The target is an adaptor protein from an unclassified member of the Nitrospirota, and the sequence shown may be only one domain of it.

Target sequence: MPTEITTTGTDTGLDARVIVFNCECHTYQQVIALFCQYIPGMTSSKAFELAWEIDHDGEAVVFAGPLKQAEEIAAKLAGGGLRVAVQ

Starting nanobody sequence: QVQLVESGGGLVQAGGSLRLSCAASGYTSGINRMGWYRQAPGKERELVAGIVSNEGLIYYADSVKGRFTISRDNAKNTVYLQMNSLKPEDTAVYYCAARDTGPFRPVYWGQGTQVTVSS

Predicted complex (target, then binder):
Amino acid sequence: MPTEITTTGTDTGLDARVIVFNCECHTYQQVIALFCQYIPGMTSSKAFELAWEIDHDGEAVVFAGPLKQAEEIAAKLAGGGLRVAVQ
Amino acid sequence: QVQLVESGGGLVQAGGSLRLSCAASGYTSGINRMGWYRQAPGKERELVAGIVSNEGLIYYADSVKGRFTISRDNAKNTVYLQMNSLKPEDTAVYYCAARDTGPFRPVYWGQGTQVTVSS
Repeated sequence: MPTEITTTGTDTGLDARVIVFNCECHTYQQVIALFCQYIPGMTSSKAFELAWEIDHDGEAVVFAGPLKQAEEIAAKLAGGGLRVAVQ
Repeated sequence: QVQLVESGGGLVQAGGSLRLSCAASGYTSGINRMGWYRQAPGKERELVAGIVSNEGLIYYADSVKGRFTISRDNAKNTVYLQMNSLKPEDTAVYYCAARDTGPFRPVYWGQGTQVTVSS
């Protein structure tokens, strides 16, 4: 339930996007740690911004890039208990 | 309902200082996330500084680190933004935002206060 991946299957020639949704199942510290661990190039400052955006807007795009890489990242984040989609 | 009122904006010369205040009133006991956003003409609103009180976290945008300090007076339910070494690029409308802990809780916004930094 908290660990799920939704893939739309839409490929328009644009980057795939990993989207994380607010689930109230993690603290800011936990979300920041997961983002820094699994998203290439993530800094703790950017991770805080994303956590804040998820908290305030309900969701945020945390990665954009090749579909296979997006799916790998989404699987790792979902494995950490986050609610994740690839679009 | 929570109401936020900003004050402390104005016109200041580059290198100067301003202190913004955001007083929260109403039912504020669950407010653990308070912060300041700003929006310059033609730009999107950006988070400048934030406090996550229940985790002891404070955030600053890279553009303001070392110059701006956010603090909160829980007894007065007021958050402050001390802005030092102001630059013309800090010119914007500054908005206070606050949010309860919990899913789907609303974000409360102030009406904004203008900060103009002349060189």

Every structure, contact and change in binding described here is the output of a prediction model; none has been measured in a laboratory. Residues are numbered sequentially along each chain, not by an antibody scheme.

The first candidate carries p.Arg99Ile, in CDR3 of the nanobody. In the starting design, Arg99 forms a salt bridge with target Asp55, hydrogen-bonds to that residue's backbone, and packs against Asp55 and His56. Predicted binding is unchanged, so the starting design remains the current lead. Ile99 keeps contact with Asp55 and His56 and adds Trp52 of the target. Nonpolar packing against the tryptophan may compensate for the lost charge pairing.

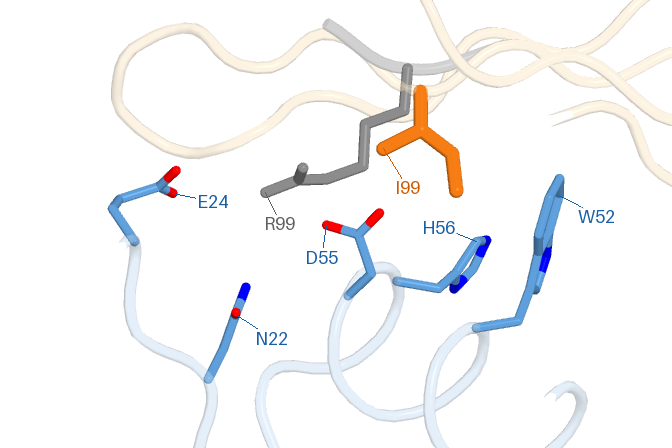
Close-up of p.Arg99Ile, with the old side chain in gray, the new one in orange and target residues Asn22, Glu24, Trp52, Asp55 and His56 in blue. Each close-up shows one of several predicted models, with close polar atoms joined by dashes; only those that persist from model to model count as bonds in the text.

The next candidate carries p.Tyr59Asn, in CDR2. Tyr59 packs on target residues Phe48 and Glu49 and hydrogen-bonds to Glu49. The candidate is predicted to bind more tightly than the starting design and becomes the current lead. Asn59 gives up Glu49, stays against Phe48, and gains both packing and a hydrogen bond with target Ser45. A likely reason is that a small polar side chain suits the small polar serine. Elsewhere, binder Arg33 now also packs on Asp55.

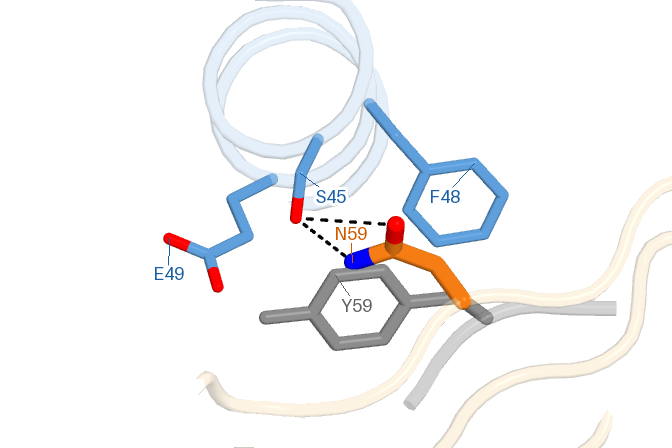
Close-up of p.Tyr59Asn with target residues Ser45, Phe48 and Glu49.

With Asn59 in place, p.Leu57Ser is introduced, also in CDR2. Leu57 lies against Tyr28 and Gln29 of the target. The predicted effect is strongly negative, and the current lead stands. The model no longer settles on a reliable placement for the complex, so no new contacts can be described. Serine is smaller and more polar than leucine, and the loss of nonpolar surface beside Tyr28 probably accounts for much of the drop.

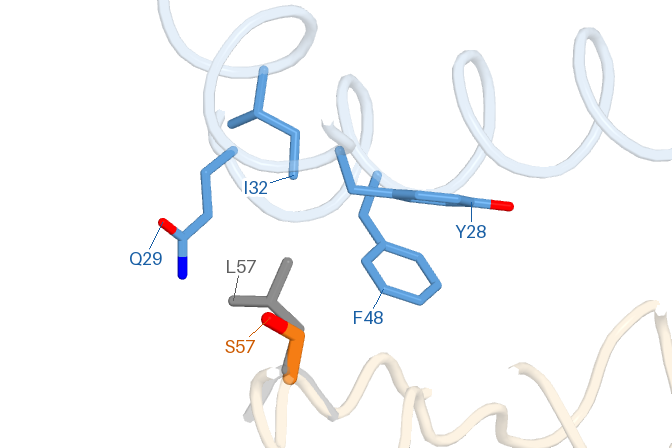
Close-up of p.Leu57Ser, laid onto the earlier design's pose, with target residues Tyr28, Gln29, Ile32 and Phe48.

Another CDR2 position is examined with p.Glu55Gln. Glu55 packs on target residues Thr27, Tyr28 and Gln29. Its side chain hydrogen-bonds to the backbone of Tyr28 and Gln29, and its own backbone hydrogen-bonds to Gln29. Predicted binding is greatly reduced, and the mutation is not kept. No dependable pose is returned from which to read Gln55's contacts. Glutamine is close to glutamate in size and still polar, so the missing negative charge is the most plausible cause.

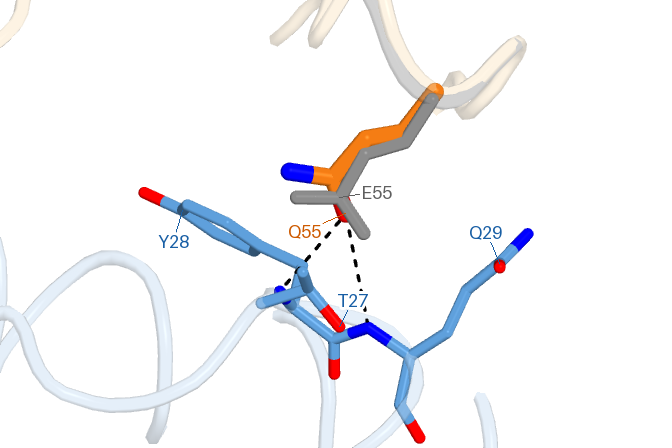
Close-up of p.Glu55Gln with target residues Thr27, Tyr28 and Gln29.

Position 99 is revisited with p.Arg99Lys, on the lead that carries Asn59. Here Arg99 forms salt bridges with target residues Glu24 and Asp55, hydrogen-bonds to the backbone of Asp55, and packs on Asp55 and His56. Predicted binding is improved, and Lys99 is carried forward in the new current lead. Lysine retains the salt bridge with Asp55 and the packing on Asp55 and His56, but not the link to Glu24. Nearby, binder Arg33 exchanges its packing on Asp55 for packing on His56. Lysine preserves the positive charge, yet the contact list is shorter and does not explain the gain.

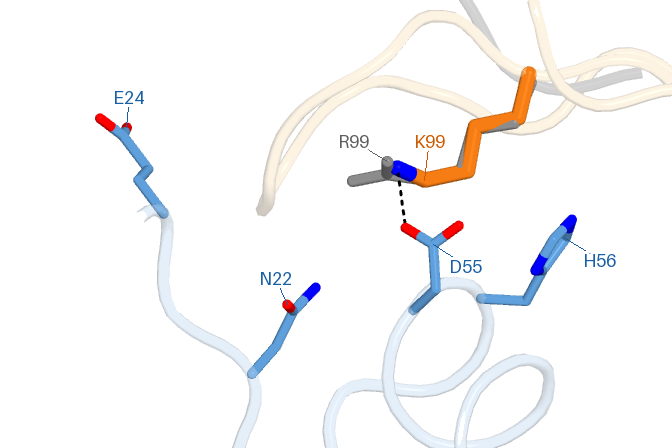
Close-up of p.Arg99Lys with target residues Asn22, Glu24, Asp55 and His56.

The next candidate has p.Phe104Asp, in CDR3. Phe104 makes no lasting contact with the target. The computed binding is essentially the same as before, and the current lead is retained. Asp104 does not reach the target either, which is consistent with a neutral result.

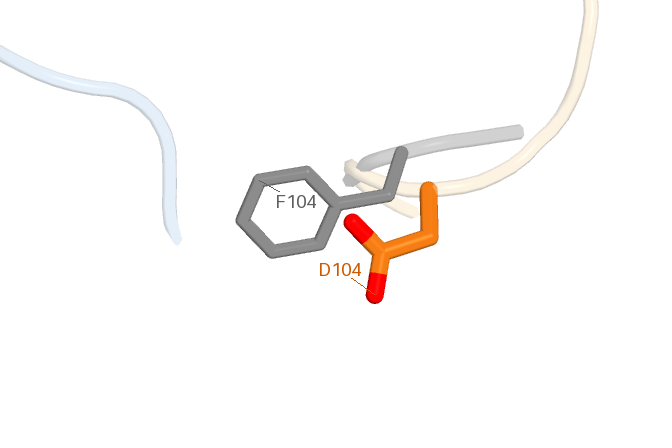
Close-up of p.Phe104Asp, where no target residue is close enough to be drawn.

In CDR1, p.Gly35Arg replaces a residue that has only marginal contact with target Trp52. The candidate is predicted to bind far more weakly, and Gly35 is kept. The model gives no trustworthy position for Arg35 at the interface. The likely problem is size, since arginine puts a long side chain where glycine has none.

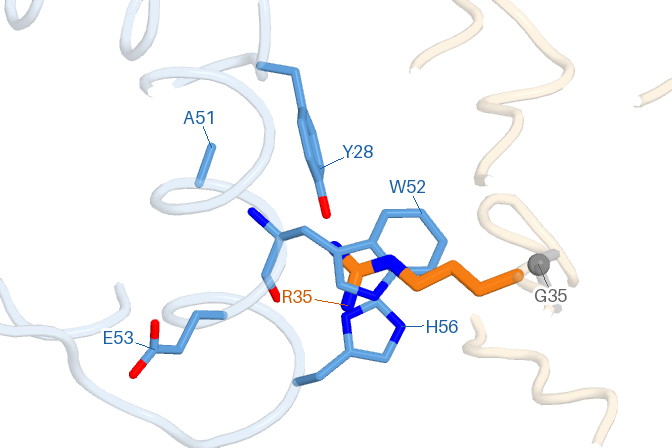
Close-up of p.Gly35Arg, laid onto the earlier design's pose, with target residues Tyr28, Trp52 and His56 and neighboring residues Ala51 and Glu53.

The mutation p.Leu57Ser is then tested a second time, now with Lys99 as well as Asn59 in the background. Leu57 still packs on target Tyr28 and Gln29. Again the predicted effect is strongly negative, and the current lead does not change. As before, the pose is too uncertain to supply contacts for Ser57. The repeat supports the same inference: this site appears to need nonpolar bulk.

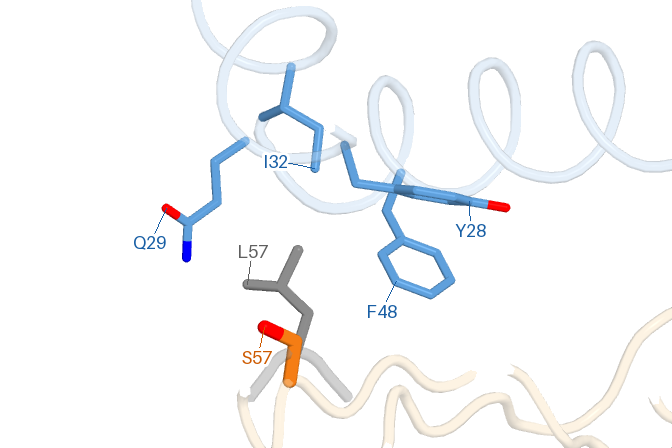
Close-up of p.Leu57Ser, laid onto the earlier design's pose, with target residues Tyr28, Gln29, Ile32 and Phe48.

Three mutations are combined in p.Arg33Leu/p.Gly35Ser/p.Lys99Arg. Arg33, in CDR1, packs on target Tyr28, Trp52 and His56 and forms a salt bridge with Asp55; Gly35 just reaches Trp52; Lys99 packs on Asp55 and His56 and forms its own salt bridge with Asp55. Together they lower predicted binding severely, and none is carried forward. With no reliable pose, the contacts of the new residues are unknown. Removing the charge of Arg33 may contribute, but this candidate cannot divide the loss among its three changes.

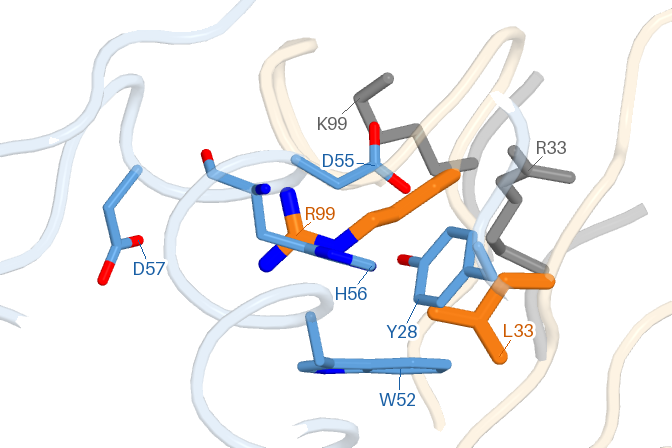
Close-up of p.Arg33Leu and p.Lys99Arg, laid onto the earlier design's pose, with target residues Tyr28, Trp52, Asp55, His56 and Asp57.

A further change at position 35, p.Gly35Ile, is made alone. Gly35 has only its slight contact with target Trp52. Predicted binding is again much reduced, and glycine stays in the current lead. The interface cannot be modelled with confidence, so Ile35 has no contacts to report. Since isoleucine is nonpolar and arginine is charged, their shared feature, added bulk, is the likelier cause.

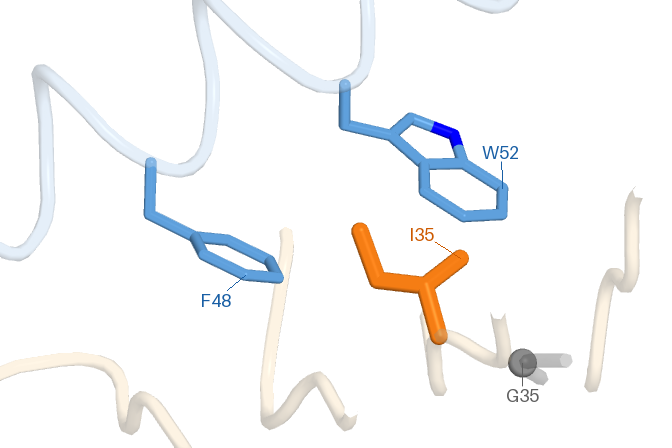
Close-up of p.Gly35Ile with target residues Phe48 and Trp52.

The next candidate combines p.Met34His/p.Ile51Trp/p.Val107Ile, in CDR1, CDR2 and CDR3 respectively. Met34 and Ile51 each make only faint contact with target Trp52, while Val107 packs on His56. The combination is predicted to bind more tightly, and all three mutations enter the new current lead. His34 and Trp51 remain at the margin of Trp52, Ile107 still packs on His56, and Lys99 no longer packs on Asp55. These contacts do not account for the improvement, nor can it be assigned to any one of the three.

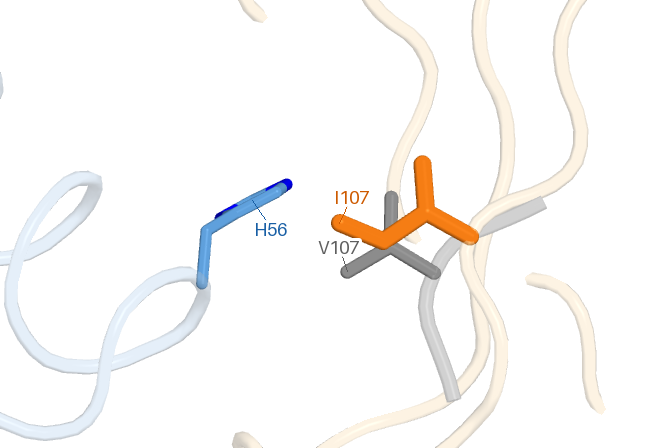
Close-up of p.Val107Ile with target residue His56.

In CDR2, p.Gly50Asp alters a glycine that lies at the edge of target residues Phe48 and Trp52. The predicted effect is negative and large, leaving the current lead as it was. Asp50 cannot be placed confidently against the target. A charged, bulkier side chain beside two aromatic residues is a plausible source of the loss.

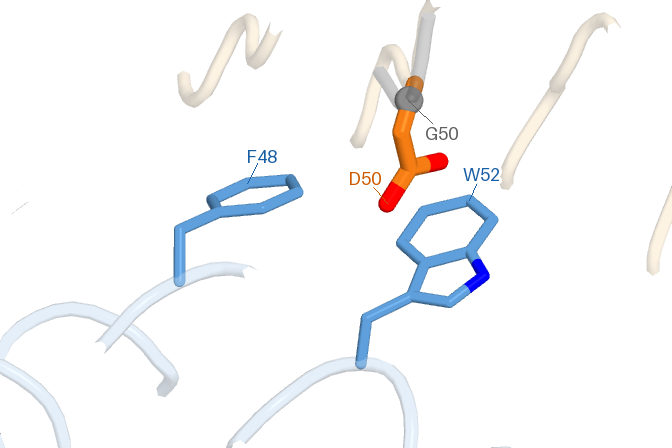
Close-up of p.Gly50Asp, laid onto the earlier design's pose, with target residues Phe48 and Trp52.

Position 33 is now changed by itself, with p.Arg33Tyr. Arg33 packs on target Tyr28, Trp52 and His56 and pairs with Asp55 through a salt bridge. The candidate is predicted to bind much more weakly, and arginine is retained. Tyr33 still packs on Tyr28 and Trp52, and also on Asp55, while Lys99 recovers its packing on Asp55. With so much contact preserved, the missing positive charge is the probable reason.

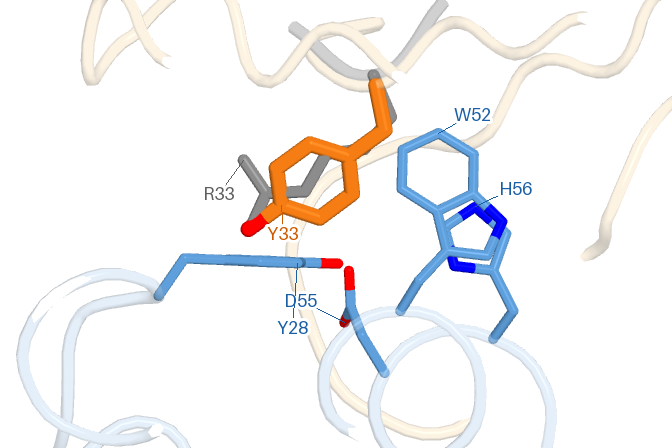
Close-up of p.Arg33Tyr with target residues Tyr28, Trp52, Asp55 and His56.

The mutation p.Phe104Asp returns, this time on the lead containing His34, Trp51 and Ile107. Phe104 still has no steady contact with the target. Predicted binding is improved, and Asp104 becomes part of the current lead. Asp104 itself makes no steady contact, although neighboring Pro103 now packs on target Asp55. Because the same mutation was neutral in the earlier background, its benefit seems to depend on context, and the contacts do not show why.

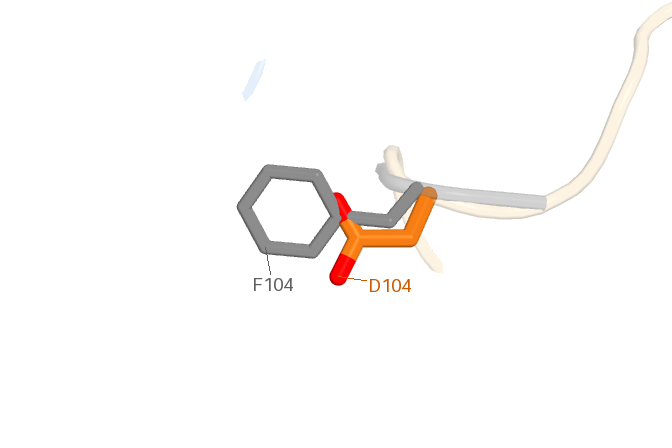
Close-up of p.Phe104Asp, where no target residue is close enough to be drawn.

At position 33, p.Arg33Glu follows. In this lead, Arg33 packs on target Tyr28 and keeps its salt bridge with Asp55. Predicted binding is reduced, though less drastically than with tyrosine, and the mutation is set aside. Glu33 packs on Tyr28 and Trp52 and hydrogen-bonds to His56, but its negative charge sits close to that of Asp55. Repulsion between these like charges probably outweighs the new contacts.

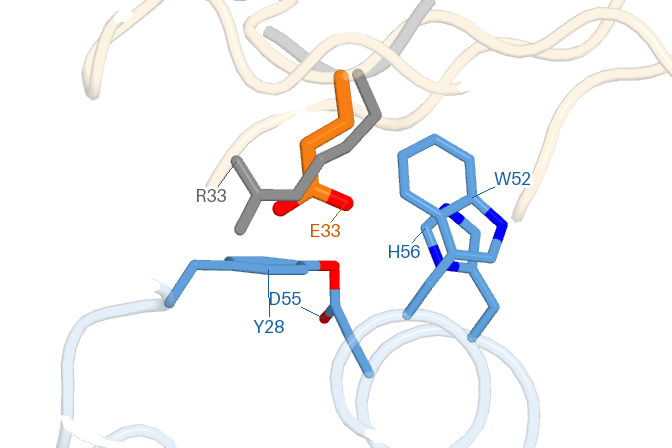
Close-up of p.Arg33Glu with target residues Tyr28, Trp52, Asp55 and His56.

The next candidate carries p.Asn54Asp, in CDR2. Asn54 has no steady contact with the target. Predicted binding is unchanged, and asparagine remains. Asp54 makes no steady contact either, so a small effect is unsurprising.

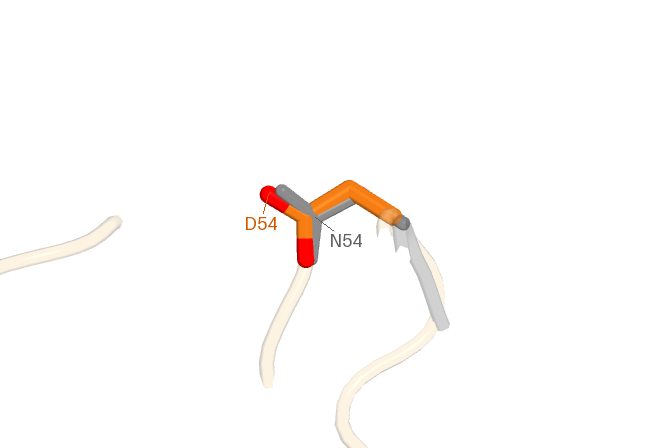
Close-up of p.Asn54Asp, where no target residue is close enough to be drawn.

The best design overall is therefore the lead carrying p.Met34His/p.Ile51Trp/p.Tyr59Asn/p.Arg99Lys/p.Phe104Asp/p.Val107Ile, which is predicted to bind far more tightly than the starting nanobody.

Final nanobody sequence: QVQLVESGGGLVQAGGSLRLSCAASGYTSGINRHGWYRQAPGKERELVAGWVSNEGLINYADSVKGRFTISRDNAKNTVYLQMNSLKPEDTAVYYCAAKDTGPDRPIYWGQGTQVTVSS

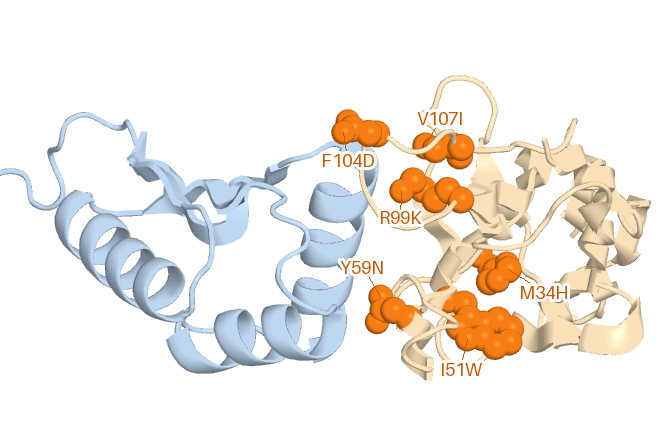
The whole final complex, with the target in pale blue, the binder in pale orange and the side chains that differ from the start as orange spheres.

The predictions favor a binder that presents a positive charge to target Asp55 from position 33, where arginine outperforms both tyrosine and glutamate. Position 55 calls for glutamate, which hydrogen-bonds to the backbone of Tyr28 and Gln29; even glutamine is poorly tolerated. Position 57 needs a nonpolar side chain such as leucine against Tyr28 and Gln29, and position 59 favors a small polar one, asparagine, near Ser45. Position 99 is more permissive: lysine is preferred to arginine, but isoleucine matched arginine in the starting design, so charge there is not strictly required.

Glycine is best left at positions 35 and 50, close to Trp52, where the bulkier replacements tested alone are predicted to be costly. Tyr37, Leu47, Val52 and Pro103 also contribute contacts in the final model, but their side chains were never varied. The benefit of His34, Trp51 and Ile107 is known only for the three together, and that of Asp104 only in their presence. The main things to avoid are losing the positive charge at position 33, the negative charge at 55 or the nonpolar surface at 57, and adding bulk at the two glycines.